# Fitting an antibody around a tyrosine on a Marinomonas carrier domain

A tyrosine on one of the target's helices sat at the heart of this modelled interface, where both chains of an antibody reached it. The target was a carrier domain-containing protein from an unclassified Marinomonas, and the binder was an Fv, a pair of heavy and light variable domains. Every structure and outcome here was computed, and no binding was measured.

Target sequence: MSNYAASIPENKLALRSCLLSLLQGVNDLDEQENLVYYGLGSLQIMNLSIYWRNAGLAVNFIDLVKTPTLAAWWQLIEEKH

Starting design: VH: QVQLQESGPGLVAPSQSLSITCTVSGFSLSKHAVNWVRQPPGKGLEWLGMIFGNGSTYYNSALKSRLSISKDNSKSQVFLKMNSLHTDDTARYYCARPSVTNELYWGQGTTLTVSS VL: DIVLTQSPASLSASVGETVTITCRASGNIFGFIAWYQQKQGKSPQLLVYSFDNLADGVPSRFSGSGSGTQYSLKINSLQPEDFGSYYCQHLDQGERTFGGGTKLEIK

Predicted complex (target, then binder):
């Protein structure tokens, strides 16, 4: 689990795999669906923001919670990396 | 087109069990969670629980001892079971699938009356 | 569990007025809040998610705001179709809680 969250995802598939590893009981994601409704928690998002910032990605917790979708997070990663 | 529709017994006696079915179309139950919410007459919304694509469940802690949610992916059906009914369980029961980009996908709801 | 206190419980306003409905959480919810509209006899409809994001198809006269423990839904220039009940909901992992609701009556 921590291995997926310890580095910035290299592509959208890597981000999807990271998110699936964090979500209990979910085996596929619609990239436009709200991850919070899938059960992603505030602590998990905060830990992701910390890991990604430590790896050099300029993304904060608020950026992630504002639009919590795979698609929006991948756009942020592309813009800030 | 995403649709959800609830069906249930309408009237049940106290101390009996409830079984309500949510039939879905336009999406796969193996990929999307479904929530159950109820609303007593003239009162607010109460979340009951949810079932994820892989069958894992979460329940409202106040009702957990009486609730069971299950599904049949091949029939596109989600089931809500509630035991030991009492008159306070009288409500309209909804199943729902939230989406961030669309209106919330709710069923029309089905009314349960618990009365002798 | 987080408790949501929604206020006011009811209010009346005229077409064209602006109203604000508030939702106070018993602890910091970090913007993990949604707002719903429910018209008489209908299922609830999502208005706002993640505290300030409008759901698809929702008119721009609706807006959400807030931080920490205090969140609001604002309706500018009320229309006749805006009357009904409004609910806030907190969603965090397996935690789901609705506020008590606000009944909005149009004069």
């Amino acid at each position: 689990m921590s291995n997926y969250a310890a580095s910035i995802p290299e592509n959208k598939l890597a981000l999807r795999s990271c998110l699936l590893s964090l979500l209990q009981g979910v085996n596929d994601l619609d990239e436009q669906e709200n991850l919070v409704y899938y059960g992603l928690g505030s602590l998990q998002i905060m830990n992701l923001s910390i890991y990604w910032r430590n790896a050099g990605l300029a993304v904060n917790f608020i950026d992630l919670v504002k639009t919590p979708t795979l698609a929006a997070w991948w756009q942020l990663i592309e813009e800030k990396h | 087109q995403v649709q959800l529709q609830e069906s249930g017994p309408g009237l049940v006696a106290p101390s009996q069990s409830l079984s309500i079915t949510c039939t879905v179309s336009g999406f796969s139950l193996s990929k999307h969670a479904v929530n159950w919410v109820r609303q007593p007459p003239g009162k607010g919304l109460e979340w009951l629980g949810m079932i994820f694509g892989n069958g894992s469940t979460y329940y409202n802690s106040a009702l957990k001892s009486r609730l069971s949610i299950s599904k049949d992916n091949s029939k596109s059906q989600v089931f809500l079971k509630m035991n030991s009914l009492h008159t306070d369980d009288t409500a309209r029961y909804y199943c729902a699938r939230p989406s961030v980009t669309n209106e919330l996908y709710w069923g029309q709801g089905t009314t349960l009356t618990v009365s002798s | 569990d987080i408790v949501l206190t929604q206020s006011p419980a009811s209010l009346s306003a005229s077409v064209g007025e602006t109203v604000t409905i508030t939702c106070r959480a018993s602890g910091n919810i970090f913007g993990f809040i949604a707002w719903y509209q429910q018209k008489q006899g209908k299922s609830p409809q999502l208005l706002v998610y993640s505290f300030d994001n409008l759901a698809d198809g929702v008119p721009s006269r609706f807006s959400g705001s807030g931080s920490g423990t205090q969140y609001s839904l604002k309706i500018n220039s009320l229309q006749p179709e805006d009357f009904g009940s409004y609910y806030c909901q907190h969603l965090d992992q397996g935690e789901r809680t609705f506020g008590g609701g606000t009944k909005l009556e149009i004069k």

Residues are numbered sequentially along each chain, without an antibody numbering scheme. The tyrosine was target Y37, which lay against heavy P98 and light L91 and formed a hydrogen bond with light Y36. Farther out, heavy K31 made a salt bridge with target D28, as did light D52 with target K66. Each step mutated the current lead, meaning the best design so far, and was judged against it.

## Step 1: light Q93R

Light Q93R was predicted to weaken binding. The glutamine, in CDR-L3, had only grazed target G39, L40, G41 and Q44, and with arginine the complex could not be modelled reliably. A longer, charged side chain may be hard to accommodate so near the target's backbone. The starting design remained the current lead.

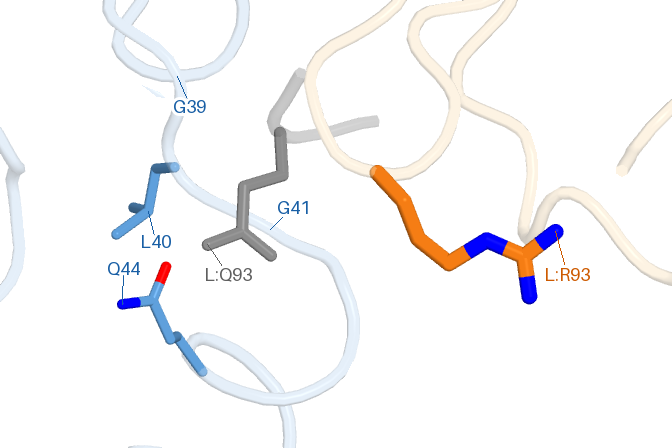
Light Q93R, laid onto the earlier pose near target G39, L40, G41 and Q44, with the old side chain gray, the new one orange and target residues blue. Throughout, dashed lines are the polar contacts of just the one model drawn; some don't hold up in repeat predictions, and the text doesn't count them.

## Step 2: light Y49V

The framework mutation light Y49V came out behind in the prediction and was dropped. The tyrosine had made only glancing contact with target N34, and the valine variant had no dependable placement. So faint a contact does not explain the loss.

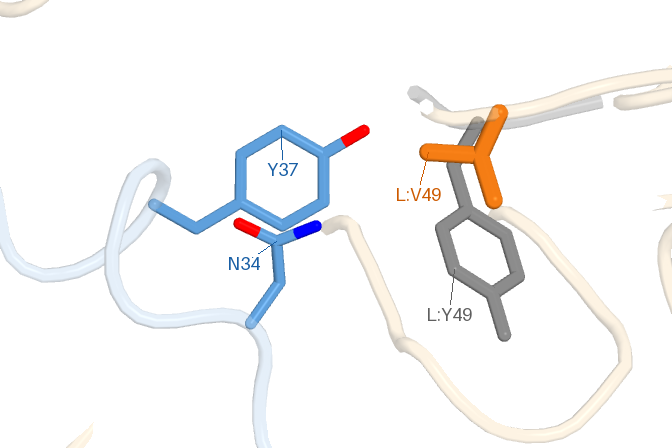
Light Y49V beside target N34 and Y37.

## Step 3: light N53Q

Light N53Q left predicted affinity about where it was. In CDR-L2, the asparagine had hydrogen-bonded to the backbone of target K66. The longer glutamine rested against K66 instead, and light F51 also came into contact with that lysine. The added packing may have offset the lost bond, and the current lead kept its asparagine.

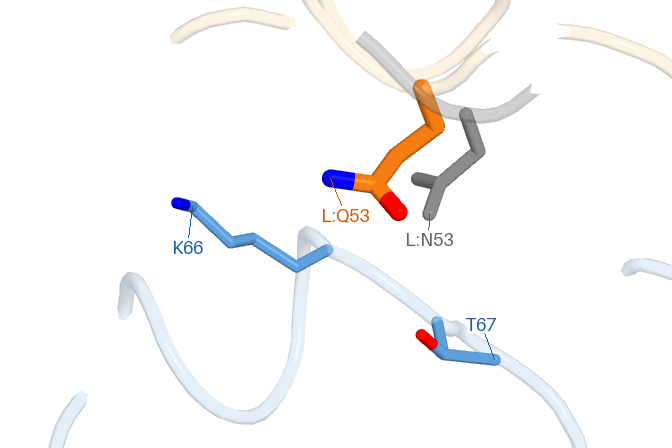
Light N53Q with target K66 and T67.

## Step 4: heavy F52L

With heavy F52L, the design was expected to bind about as well as before. This CDR-H2 phenylalanine had leaned on target G39, whereas leucine met target G25. Glycines leave their backbone accessible, and either hydrophobic side chain apparently could cover such a surface. The mutation was not carried forward.

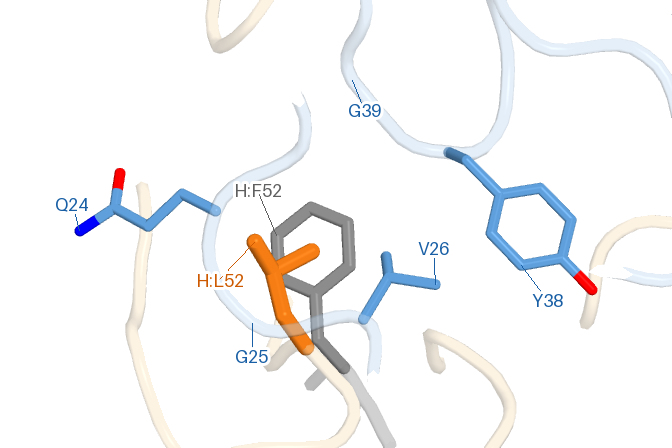
Heavy F52L among target Q24, G25, V26, Y38 and G39.

## Step 5: heavy F52A

Heavy F52A made a poorer predicted binder. It removed the ring that had covered target G39, and the variant's position on the target was uncertain. Since leucine had been tolerated, the likely problem was that a methyl group offered too little hydrophobic bulk.

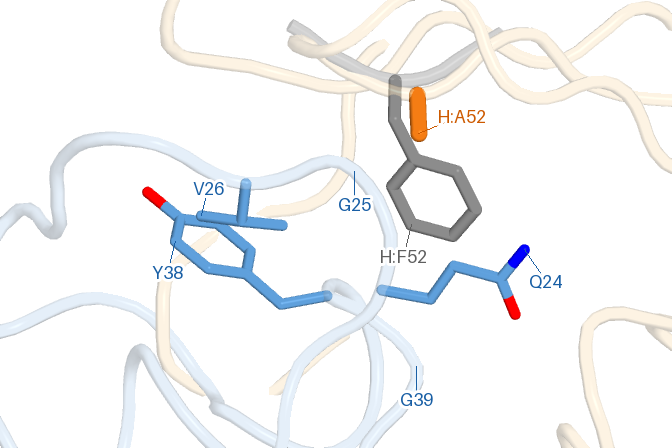
Heavy F52A, overlaid on the earlier pose, with target G25, V26, Y38 and G39.

## Step 6: heavy V100A and light Q93R

Predicted affinity decreased when heavy V100A was combined with light Q93R. The CDR-H3 valine had touched target E33, while the glutamine had skimmed the surface around target G41. No trustworthy complex emerged. Because light Q93R had already lost on its own, this step said little about the alanine, and the pair was set aside.

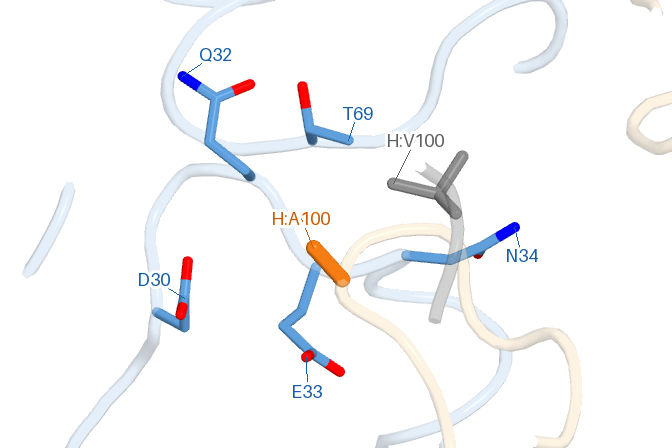
Heavy V100A, placed on the earlier pose, near target D30, Q32, E33 and N34.

## Step 7: heavy F52Y

The heavy F52Y variant was expected to be a weaker binder, so phenylalanine stayed. Tyrosine added just a hydroxyl to the ring that had lain on target G39, yet the binding arrangement became uncertain. Burying a hydroxyl without a partner is costly. Together with the leucine and alanine results, this suggested a position suited to something both sizeable and nonpolar.

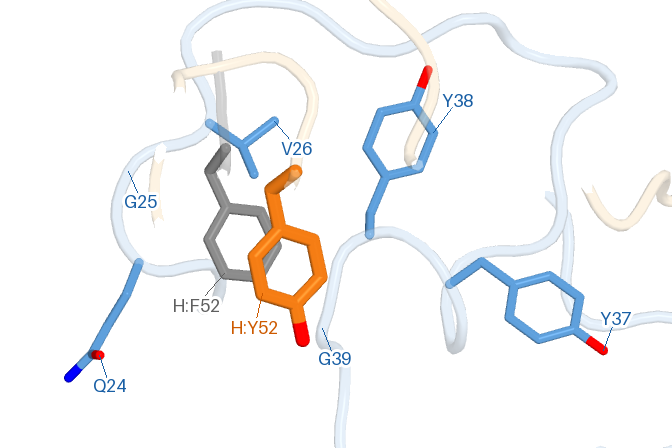
Heavy F52Y alongside target G25, V26, Y37, Y38 and G39.

## Step 8: heavy G53Q

Heavy G53Q was predicted to strengthen binding. Lacking a side chain, the CDR-H2 glycine had scarcely reached target G25. Glutamine extended to target V26 and Y38. Although its tip is polar, its methylene groups can lie against hydrophobic neighbours, so it plausibly filled space that had been empty. This variant became the current lead.

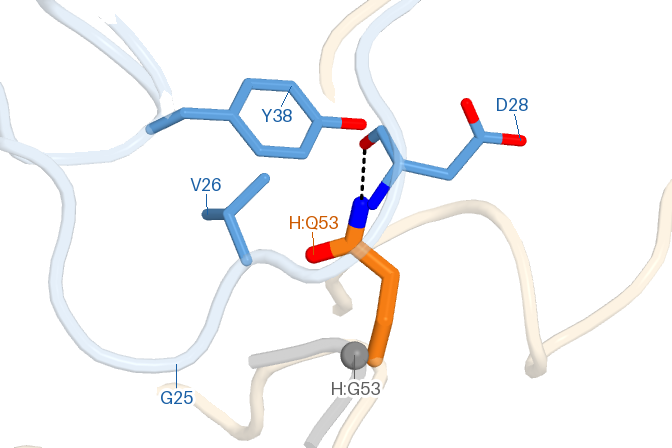
Heavy G53Q with target G25, V26, D28 and Y38.

## Step 9: heavy N54D

Next door, heavy N54D came out far behind the new lead in the prediction. The asparagine had nestled against target G25, their backbones joined by a hydrogen bond. Aspartate has nearly the same shape, but gave no reliable complex. Its negative charge may have been unwelcome near the target loop's carbonyl oxygens.

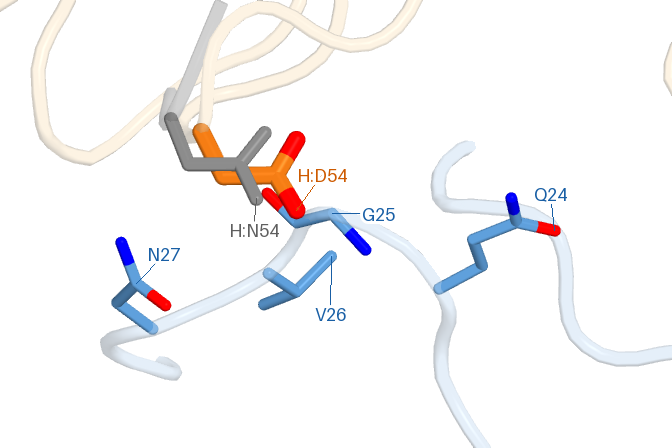
Heavy N54D, superimposed on the earlier pose, beside target Q24, G25, V26 and N27.

## Step 10: light F32W

Predicted affinity decreased sharply with light F32W. The CDR-L1 phenylalanine had occupied a largely nonpolar patch formed by target V36, G41, S42, I45 and V65. The tryptophan variant could not be placed with any certainty, perhaps because its larger ring system did not fit among those neighbours.

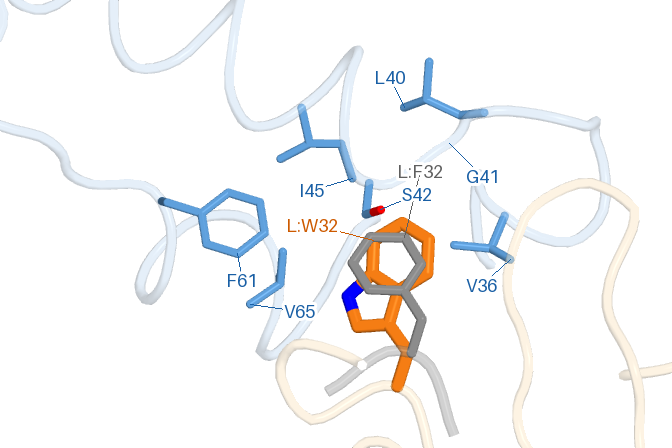
Light F32W amid target V36, G41, S42, I45 and V65.

## Step 11: light F32P

Light F32P produced a much poorer predicted binder, also without a well-defined complex. Proline probably could not reach across the patch from target V36 to V65 as phenylalanine had, and its constrained backbone may have distorted the loop. The current lead was unchanged.

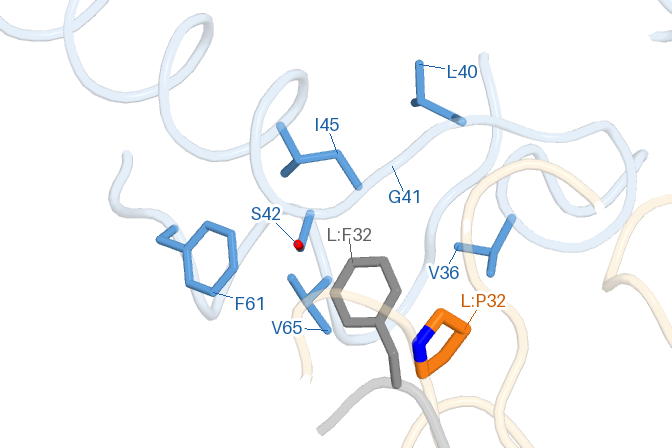
Light F32P, set onto the earlier pose, with target V36, G41, S42, I45 and V65.

## Step 12: heavy S56F and light R96K

Together, heavy S56F and light R96K were predicted to weaken binding greatly. The CDR-H2 serine had only brushed target G25, but the CDR-L3 arginine had hydrogen-bonded to the backbone of target V36 and Y37. The variant yielded no credible arrangement. Lysine cannot reproduce arginine's flat array of hydrogen-bond donors, which makes it a suspect, though the bulky phenylalanine could also have been responsible. Neither was kept.

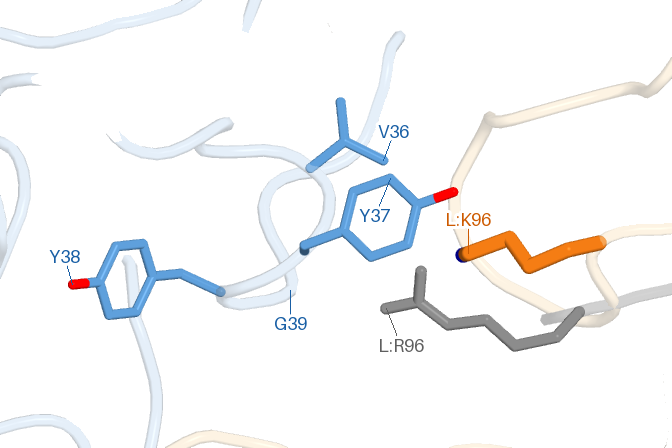
Light R96K next to target V36, Y37, Y38 and G39.

## Step 13: light Y49A

Light Y49A was expected to give a weaker binder. In the current lead, this framework tyrosine lightly touched target N34, K66 and P68. Alanine made no consistent contact, and a new backbone hydrogen bond between heavy V100 and target E33 did not rescue the design. With valine also unfavorable, the ring may have helped support nearby loops.

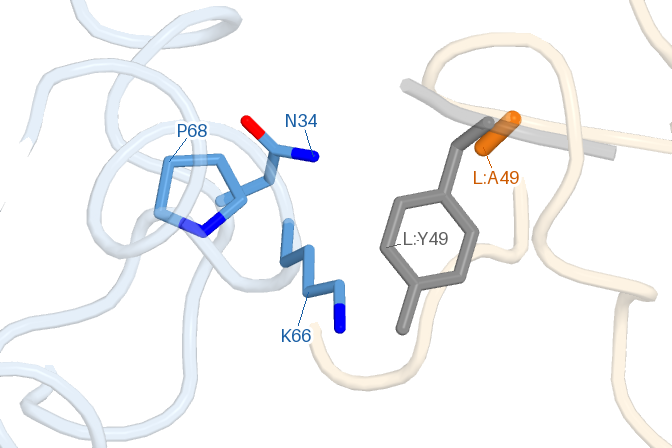
Light Y49A near target N34, K66 and P68.

## Step 14: heavy S56D and light L91I

The pairing of heavy S56D with light L91I came out behind in the prediction. The heavy-chain mutation traded a faint contact with target G25 for one with target Q24. In CDR-L3, isoleucine retained leucine's contact with target Y37 and added target V36. Elsewhere, heavy S99 gained a hydrogen bond to target E33, while heavy F52 lost the contact it by then had with target G25. New contacts thus did not guarantee improvement, and neither mutation could be blamed individually.

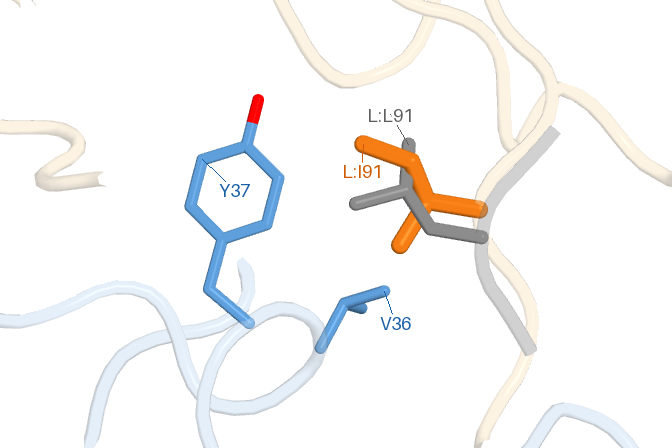
Light L91I with target V36 and Y37.

## Step 15: light F30Y

Light F30Y made no appreciable difference to predicted binding and was not adopted. Both rings, at this CDR-L1 position, sat against target M46 and F61. In contrast to heavy position 52, the extra hydroxyl was tolerated, possibly because it could remain exposed to water.

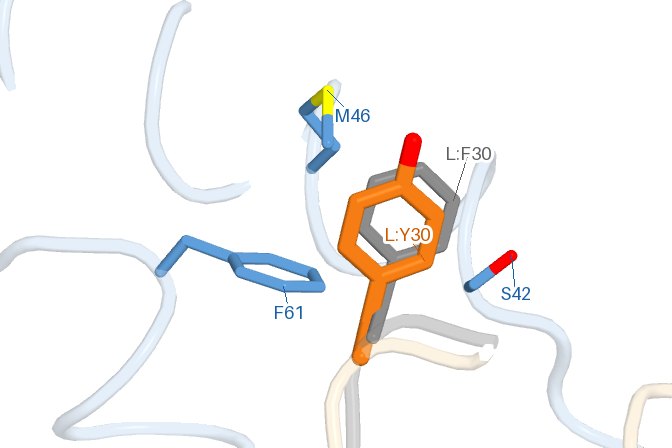
Light F30Y beside target S42, M46 and F61.

## Step 16: light D92E

A large decrease in predicted affinity followed light D92E. The CDR-L3 aspartate had hydrogen-bonded to both the backbone and the side chain of target S42, whereas the glutamate variant had no dependable structure on the target. The charge was unchanged, so the extra methylene probably put the carboxylate out of position. Aspartate stayed.

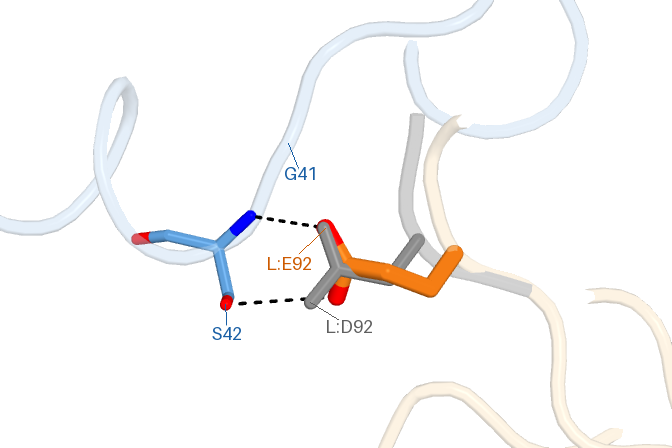
Light D92E with target G41 and S42.

## Step 17: heavy A33V

Heavy A33V made a far better predicted binder. The CDR-H1 alanine had already touched target Y38, and valine preserved that contact, while heavy F52 gained one with target V26. The branched side chain likely fitted more snugly against the tyrosine and may have helped seat CDR-H2. The current lead now carried heavy A33V and G53Q.

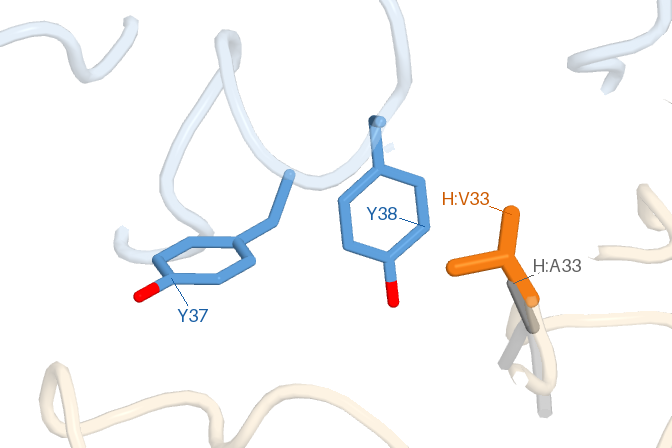
Heavy A33V near target Y37 and Y38.

## Step 18: heavy V100A and light F32L

Predicted affinity increased with heavy V100A and light F32L, and both were kept. The valine had pressed against target D30 and E33, while alanine only skimmed target Q32 and E33. Leucine held on to target V36, S42 and V65 but gave up phenylalanine's contacts with G41 and I45. Nearby, light F30 newly reached target S42.

Less hydrophobic bulk beside acidic residues might have helped, as might an easier fit for leucine. Neither mutation was tested alone, so the gain belongs to the pair.

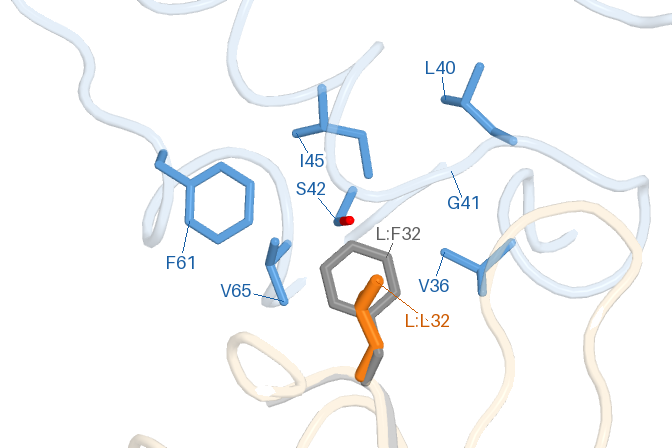
Light F32L among target V36, G41, S42, I45 and V65.

## The resulting design: heavy A33V, G53Q and V100A with light F32L

The design from step 18 was the best overall. It was expected to be a much stronger binder than the starting Fv, and its interface was modelled with confidence.

Final design: VH: QVQLQESGPGLVAPSQSLSITCTVSGFSLSKHVVNWVRQPPGKGLEWLGMIFQNGSTYYNSALKSRLSISKDNSKSQVFLKMNSLHTDDTARYYCARPSATNELYWGQGTTLTVSS VL: DIVLTQSPASLSASVGETVTITCRASGNIFGLIAWYQQKQGKSPQLLVYSFDNLADGVPSRFSGSGSGTQYSLKINSLQPEDFGSYYCQHLDQGERTFGGGTKLEIK

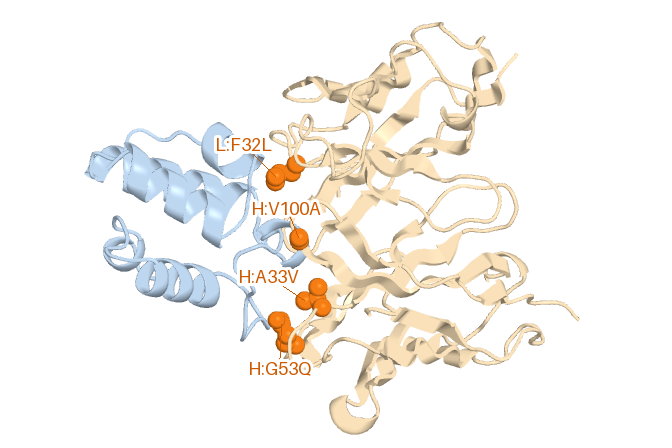
The whole final complex, with the target pale blue, the binder pale orange and the side chains of heavy A33V, G53Q and V100A and light F32L as orange spheres.

## What this target wants from a binder

The predictions favored close packing around target Y37 and Y38. In the final model, heavy P98, heavy L104 and light L91 surrounded Y37, with light Y36 hydrogen-bonding to it and light R96 holding its backbone. Both gains traceable to single mutations involved target Y38: valine at heavy 33, and glutamine at heavy 53, which also reached target V26 and the backbone of D28.

Along the target's G25 loop, the predictions preferred a sizeable nonpolar residue at heavy 52, either phenylalanine or leucine, and neutral asparagine at heavy 54. Around target S42, they favored the short aspartate at light 92 and phenylalanine or leucine at light 32, the latter tested only with alanine at heavy 100. Either phenylalanine or tyrosine served at light 30. Salt bridges from heavy K31, heavy R97 and light D52 to target D28, E33 and K66, respectively, completed the interface, though those binder positions were never varied.

The single mutations predicted to cost most were aspartate at heavy 54, glutamate at light 92, and tryptophan or proline at light 32. The predictions also argued against alanine or tyrosine at heavy 52, arginine at light 93, a small residue at light 49, and the pairs heavy S56F with light R96K and heavy S56D with light L91I. Even chemically similar replacements deserve caution where a binder residue meets this target's backbone.